Side-chain swaps in a nanobody against an AbiEii/AbiGii toxin family protein

The starting design was a 113-residue nanobody modelled against a nucleotidyl transferase of the AbiEii/AbiGii toxin family from Acetobacter pasteurianus. Every structure and binding outcome described here was computed rather than measured.

Target: MGADTTLTPEEQYHVEIMTAIVRGLKDTPYVLKGGTALLLGYGLDRFSEDLDFDAEKPLNLEAKIRACIPDGTEILTIRNPKQTETVSRYVVQFTDGRHVRSLKIETSMRTPCPAEQINIINGMQISSVSRIIDGNGRTHSHS

Starting design: QVQLQESGGGLVQAGGSLRLSCAASGNIDDDYIYGWYRQAPGKEREFVAAIPSDGITKYADSVKGRFTISRDNAKNTVYLQMNSLKPEDTAVYYCASDNNKYWGQGTQVTVSS

Here is the predicted structure of the unmutated complex.
């Protein structure tokens, strides 16, 4: 499941950075879900550009993100535009000098992923397919 | 759903200045990063400058110190101030946003020697 010729160089770069971040969160309560979980964990051949997590409680993601970014990438800004008891949103803007990308990271603390539904795939904590499909069919965005 | 419209291009002598504008309209997200790109005839489109929603602006090495990107969020407009222009800056300049999903039509910049 390495580089896919249907992804553009910009999308491949974006996937590389998302992968680095998800791997950097492996030993935390954060579990990847949503479309990017299908892409990175289960071989879905369709580009997805956002990270969506379930977690029991929030972490300071800015420090973790800065620690995970590979050499050759410069962070232009990290913003935390939404932070409530149950929802966190970060926006990370970054570049390799040729591509300039924006990554949205949303985390829900409403329903942490049960341990039996967490898979470790390629060094990433990823929700089971059945949980992703059930969650994708529901909207729980209340602020 | 976002429309980008560049303006301000034209013909200028080497050493001169131009200011490009990029007006954004439609369903604008406050967290968009905006970028300027350029494409000379027979060359691949290349990055020129980017301005994040907040934080550090970024420039290609070839324009650093001569070009300045800025934004006016009240007007949803991004600017590229181009000083000390050189013939090699001749290109069509494009504005882009939302991970390059939206592009303007481009504006021609021609720098004569």
């Amino acid at each position: 499941m390495g580089a896919d010729t249907t992804l553009t160089p910009e999308e491949q770069y974006h996937v590389e950075i998302m992968t680095a971040i998800v791997r950097g969160l492996k030993d935390t309560p954060y579990v990847l879900k949503g479309g990017t979980a299908l892409l990175l964990g289960y071989g879905l051949d369709r580009f997805s550009e956002d990270l969506d997590f379930d977690a029991e409680k929030p972490l300071n993601l800015e420090a973790k993100i800065r620690a995970c970014i590979p050499d050759g990438t410069e962070i232009l800004t990290i913003r935390n535009p939404k932070q409530t008891e149950t929802v966190s949103r970060y926006v990370v803007q970054f570049t390799d000098g040729r591509h300039v990308r924006s990554l949205k990271i949303e985390t829900s603390m409403r329903t942490p992923c049960p341990a039996e539904q967490i898979n470790i795939i390629n060094g990433m904590q990823i929700s089971s397919v059945s949980r992703i499909i059930d969650g994708n069919g529901r909207t729980h965005s209340h602020s | 759903q976002v429309q980008l419209q560049e303006s301000g291009g034209g013909l200028v002598q080497a050493g001169g200045s131009l200011r490009l504008s990029c007006a954004a309209s439609g369903n604008i997200d406050d967290d968009y990063i905006y970028g300027w790109y350029r494409q000379a005839p027979g060359k691949e489109r290349e990055f020129v400058a980017a301005i994040p929603s907040d934080g550090i602006t970024k420039y290609a090495d070839s324009v650093k110190g001569r070009f300045t990107i800025s934004r006016d969020n009240a007007k949803n407009t991004v600017y590229l101030q181009m000083n000390s222009l050189k013939p090699e800056d001749t290109a069509v300049y494009y504005c882009a946003s939302d991970n390059n999903k939206y592009w303007g039509q481009g504006t021609q910049v021609t720098v004569s020697s």

Numbering runs sequentially along each chain, without an antibody scheme. The nanobody sat mainly on the target's strands. In CDR1, D31 formed a salt bridge with target R79, and I33 lay against target Q93 and V100. Framework F47 and CDR2 A50 also met that valine. Further along CDR2, P52 covered target L76, T77 and Q93, and K58 paired with target E74. In CDR3, N99 hydrogen-bonded to target E49, R101 and S102, while K101 paired with the same glutamate. Each round began from the best design so far, the parent sequence.

The first round swapped D to E at position 31 and Y to D at position 32, both in CDR1. The predicted effect on binding was favorable. The longer E31 kept the salt bridge to target R79 and the backbone hydrogen bond to target Q93, and leaned on the arginine instead of target V91. Position 32 only grazed target Q93 with either side chain. Added negative charge near an arginine may have helped, though neither swap was tested alone. Both were carried forward.

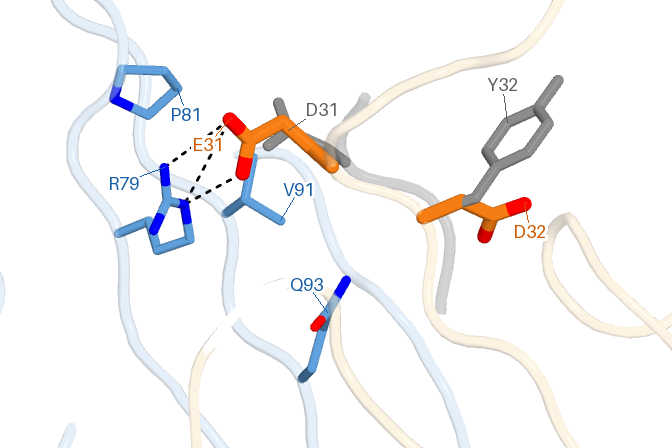
D to E at position 31 and Y to D at position 32, with old side chains gray, new ones orange, and target R79, V91 and Q93 blue. These views use one predicted model apiece and draw its polar contacts as dashes; the text follows the consensus of the predictions, so the two can differ.

As a result of D to K at position 29 in CDR1 and D to S at position 54 in CDR2, predicted affinity was lost. Position 29 made no lasting contact either way. The parent's D54 had a salt bridge to target R79 and a backbone hydrogen bond to target T77; serine offered only a hydrogen bond to the arginine. Binder E31 also lost its bridge, so weaker charge pairing was a plausible cause. The parent stayed.

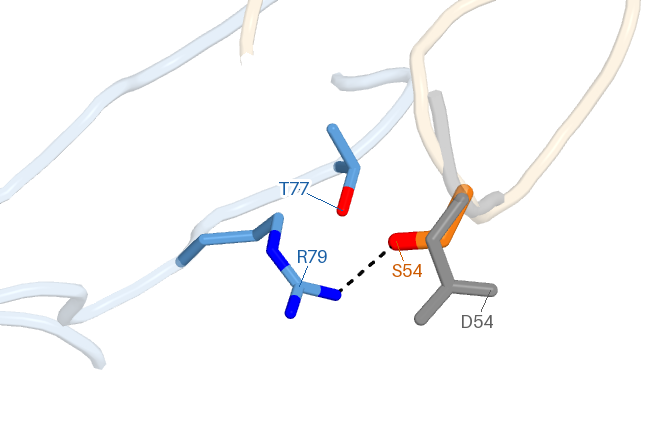
D to S at position 54, beside target T77 and R79.

The variant with I to L at position 33 and D to F at position 54 was predicted to bind on par with the parent. Leucine kept target Q93 and V100 and also reached target R101 and S102. Phenylalanine gave up the salt bridge but still rested against target R79. Gains and losses may have cancelled, and neither swap was kept.

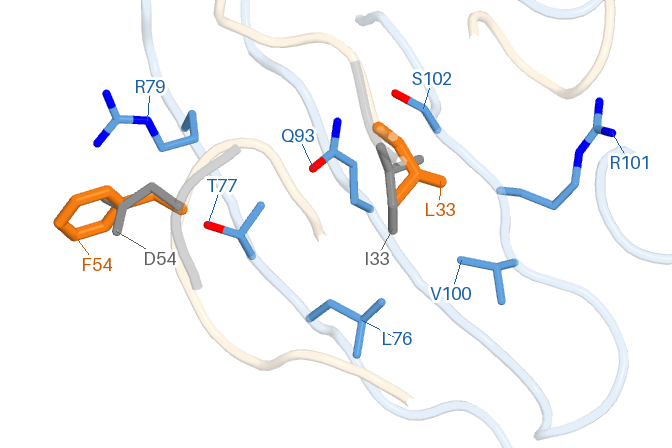
I to L at position 33 and D to F at position 54, with target R79, Q93 and V100.

Given D to Y at position 54 and K to N at position 58, the binder was expected to bind far less readily. Tyrosine lay against target R79 but lost the salt bridge and the backbone bond to target T77. Asparagine reduced the charge pair with target E74 to a hydrogen bond and left target T95, while binder I56 slipped off target L76. These combined CDR2 losses may have been too much, and the pair was dropped.

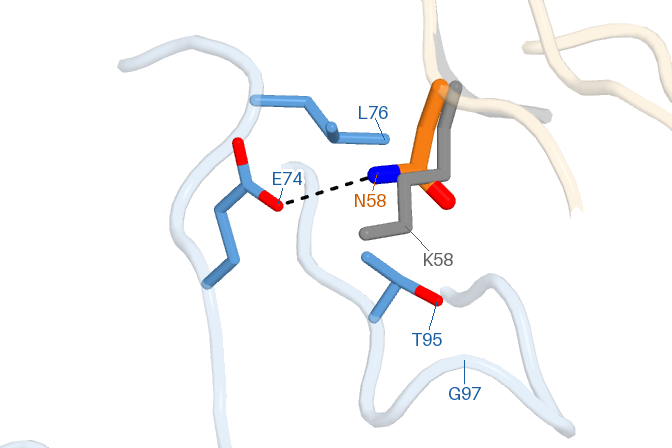
K to N at position 58, near target E74, L76 and T95.

Predicted affinity following P to L at position 52 and K to S at position 58 turned out higher. The parent's proline had touched only target L76, whereas leucine spread across target L76, T77 and Q93. Serine retained target L76 but gave up the E74 salt bridge, and binder D54 and I56 lost backbone hydrogen bonds. Broader coverage by the flexible, nonpolar leucine may have outweighed those losses. This became the parent sequence.

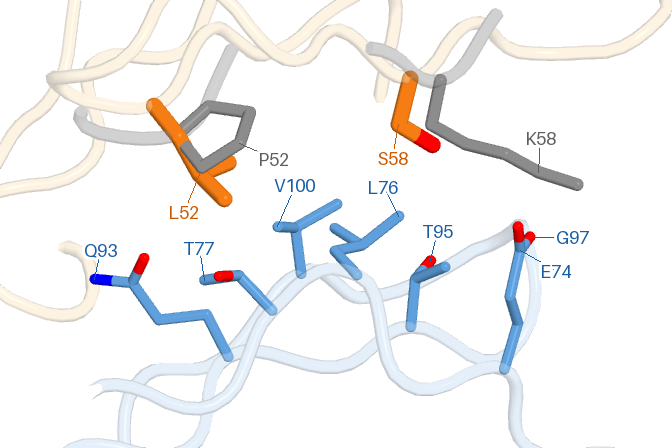
P to L at position 52 and K to S at position 58, with target E74, L76, T77 and Q93.

The computed effect of I to F at position 33 and D to E at position 54 was strongly detrimental. Glutamate preserved the bridge to target R79. Phenylalanine stayed on target V100 and S102 and reached R101, but left Q93, and binder I56 lost target L76. A rigid ring may have fitted poorly, although these modest changes did not fully explain the drop. The parent was retained.

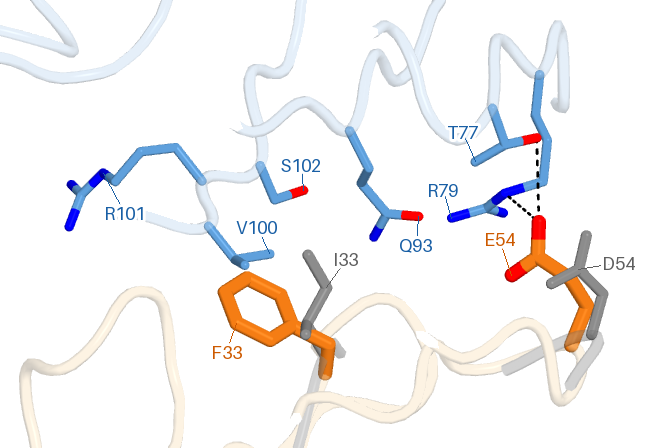
I to F at position 33 and D to E at position 54, with target R79, Q93 and V100.

The next round combined E to Q at position 31, I to Y at position 33, A to I at position 50 and S to Y at position 53. Much predicted affinity was lost as a result. No reliable placement emerged, so the new contacts were unknown. The swaps removed a charge facing target R79 and enlarged both position 33 and position 50 beside target V100, possibly crowding it. None was kept.

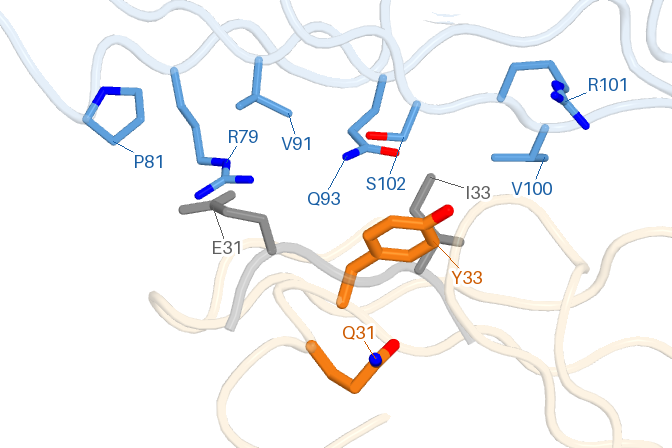
I to Y at position 33 and E to Q at position 31, with target R79, Q93 and V100.

Another variant carried I to L at position 33, L to S at position 52, S to R at position 53 and S to Q at position 58. Its modelled binding was far weaker than the parent's. Little S52 lost target L76 and only brushed T77 and Q93, while binder R53 brought positive charge against target R79. Both seemed likely liabilities. Binder L33 lost target S102, and binder Q58 added target T95. The variant was discarded.

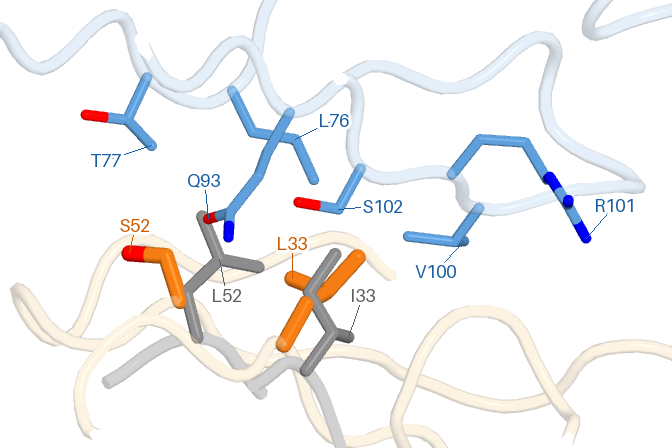
I to L at position 33 and L to S at position 52, with target L76, T77, Q93 and V100.

With S to T at position 58 and N to Y at position 99 in CDR3, the binder was predicted to bind much less readily. The complex could not be modelled with confidence. The parent's N99 had hydrogen-bonded to target E49 and the backbone of target S102, a job suited to a compact amide and probably not to a bulky ring. The threonine beside target L76 was not tested separately, and the parent stood.

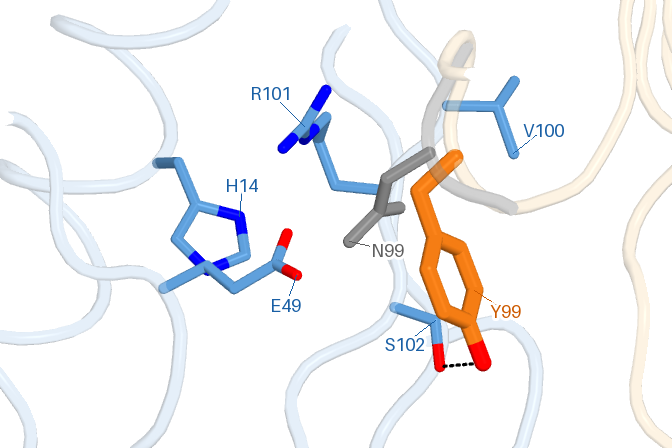
N to Y at position 99, near target E49, R101 and S102.

Computed affinity following E to G at position 31, L to F at position 52, S to H at position 53 and S to L at position 58 turned out far lower. The binder found no convincing position. Glycine could not bridge to target R79, and the larger CDR2 side chains may have overfilled the space around target L76 and T77. All were set aside.

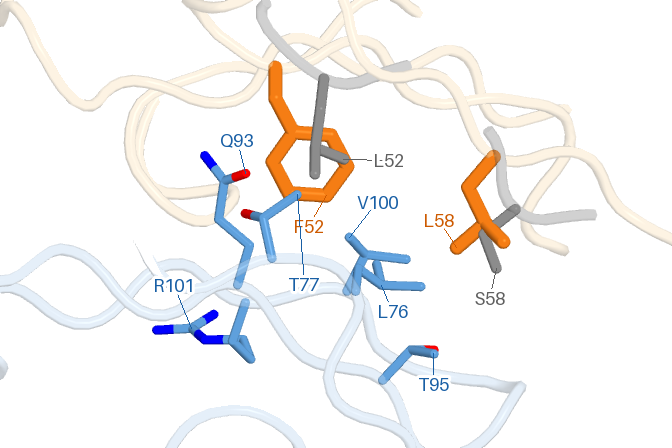
L to F at position 52 and S to L at position 58, with target L76, T77 and T95.

The predicted effect of I to L at position 33 and L to R at position 52 was sharply unfavorable, and the binding arrangement was left uncertain. Leucine at position 33 had appeared in a neutral variant earlier, making arginine the likelier culprit. It replaced the nonpolar cover over target L76 with a long positive side chain, not far from target R79. The parent was unchanged.

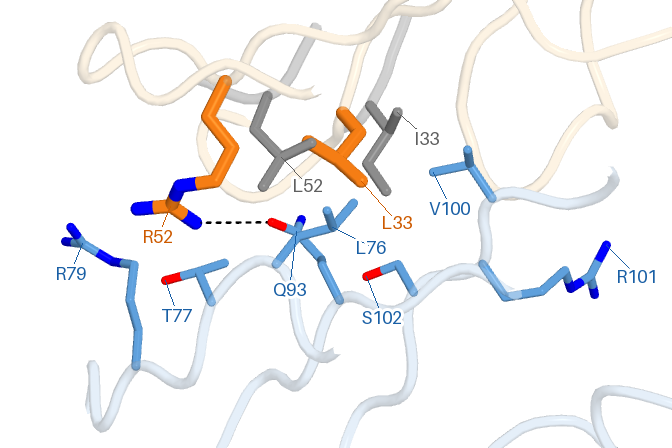
L to R at position 52 and I to L at position 33, with target L76, R79 and Q93.

As a result of I to V at position 33 and S to G at position 58, expected affinity fell steeply. No dependable model of the complex was obtained. Both swaps trimmed side chains that had touched the target, I33 at target Q93, V100 and S102, and S58 at target L76. Poorer filling, or a backbone loosened by glycine, could have been responsible. Neither was adopted.

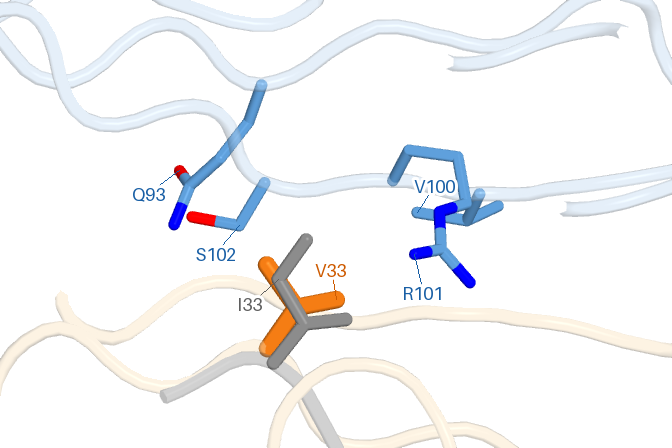
I to V at position 33, with target Q93, V100 and S102.

The CDR3 variant with N to S at position 99 and N to P at position 100 was predicted to bind far more weakly than the parent. Its placement was unresolved. Serine may have been too short to reproduce the bonds of binder N99, while proline removed the amide that had bonded to target E10, on a helix, and probably constrained the loop. Both asparagines stayed.

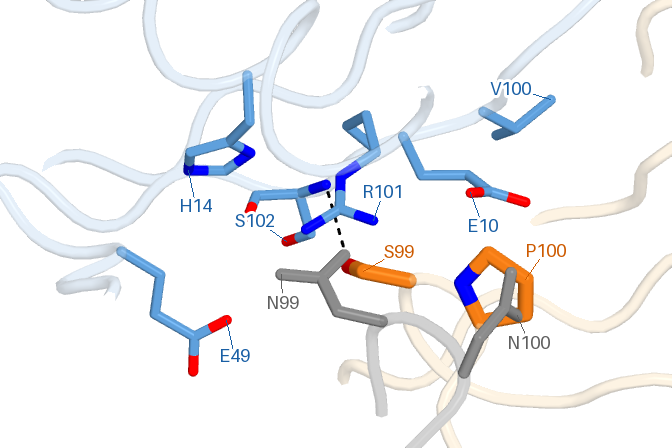
N to S at position 99 and N to P at position 100, with target E10, E49 and S102.

Carrying D to E at position 30, E to D at position 31, Y to V at position 34 and D to T at position 54, the binder was predicted to bind more readily. Position 30, previously out of steady contact, now reached target R79 with a salt bridge. The restored D31 kept its own bridge, regained target V91 and added a backbone hydrogen bond to target S102. Binder T54 only skimmed the arginine, and position 34 remained clear of the target. CDR1 appeared to have taken over the charge pairing from D54. All four swaps entered the parent sequence.

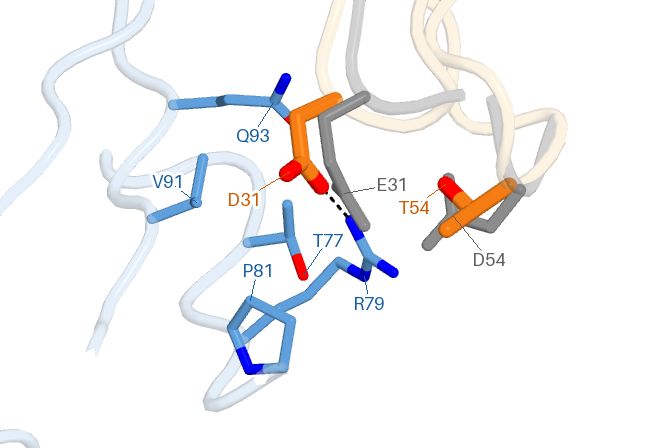
E to D at position 31 and D to T at position 54, with target T77, R79 and V91.

Modelled affinity following D to S at positions 31 and 32, L to Q at position 52 and I to Q at position 56 turned out much lower. Binder S31 retained only target V91, and binder E30 also lost its bridge to target R79. Binder Q52 hydrogen-bonded to target T77 and Q93, but both glutamines abandoned target L76. New polar bonds apparently could not replace the lost charge pairs and nonpolar contact. The parent was kept.

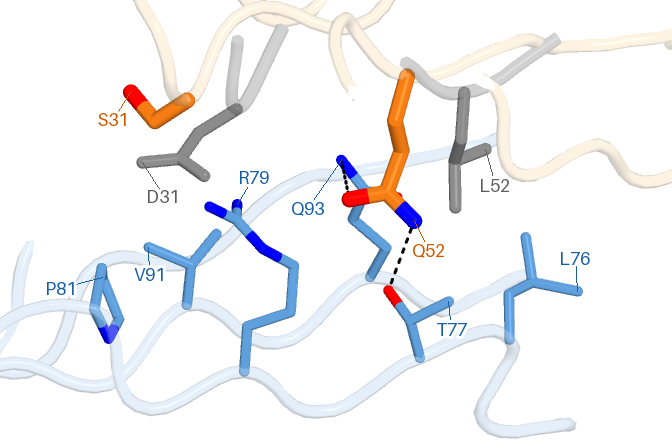
D to S at position 31 and L to Q at position 52, with target L76, T77, R79 and Q93.

The computed effect of D to N at positions 31 and 32, I to L at position 56 and N to D at position 99 was severely detrimental. No trustworthy pose resulted. The asparagines removed negative charge near target R79, while binder D99 would have set an acid against target E49. Either could have hurt, and the part played by the leucine near target L76 was unknown. These swaps were left out.

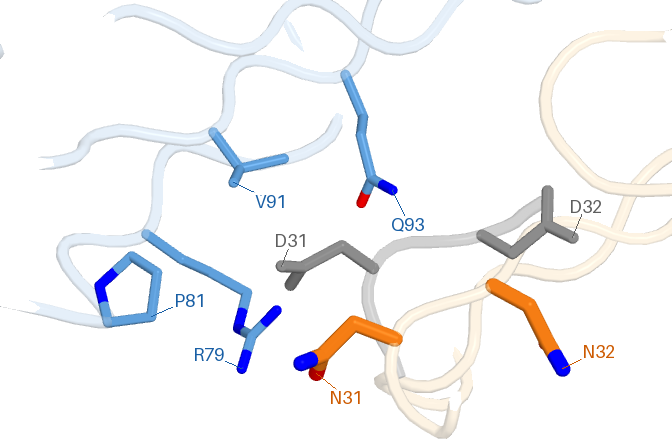
D to N at positions 31 and 32, laid onto the earlier design's pose, with target R79, V91 and Q93.

The best design came from the fourteenth round. It had a confidently modelled interface and was predicted to bind far better than the start, differing by E30, D32, V34, L52, T54 and S58.

Final design: QVQLQESGGGLVQAGGSLRLSCAASGNIDEDDIVGWYRQAPGKEREFVAAILSTGITSYADSVKGRFTISRDNAKNTVYLQMNSLKPEDTAVYYCASDNNKYWGQGTQVTVSS

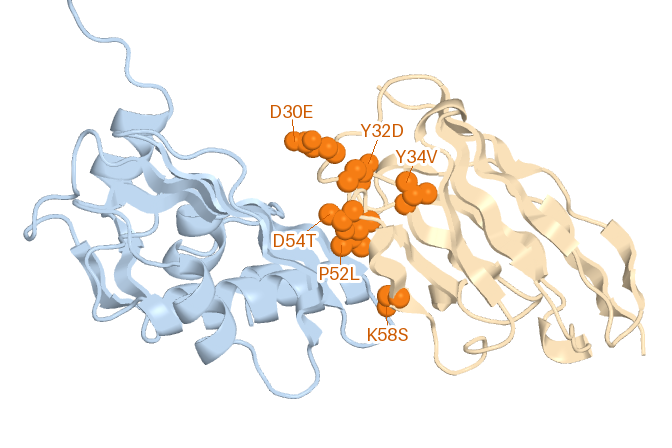
The whole final complex, with the target pale blue, the binder pale orange and side chains that differ from the start as orange spheres.

The predictions favored acidic side chains facing target R79, supplied by binder E30 and D31, with no acid then needed at position 54. They favored medium-sized aliphatic residues over the strands: binder L52 and I56 at target L76, with a small S58 alongside, and binder I33 at target V100, flanked by F47 and A50. In CDR3 they favored keeping the amide of N99 for target E49 and S102, while binder K101, never varied, paired with the same glutamate.

Because swaps always came in groups, individual preferences remained inferences. The predictions argued against positive charge near target R79, loss of the acid at position 31, rings at position 33, polar or aromatic replacements for binder L52, and replacing binder N99.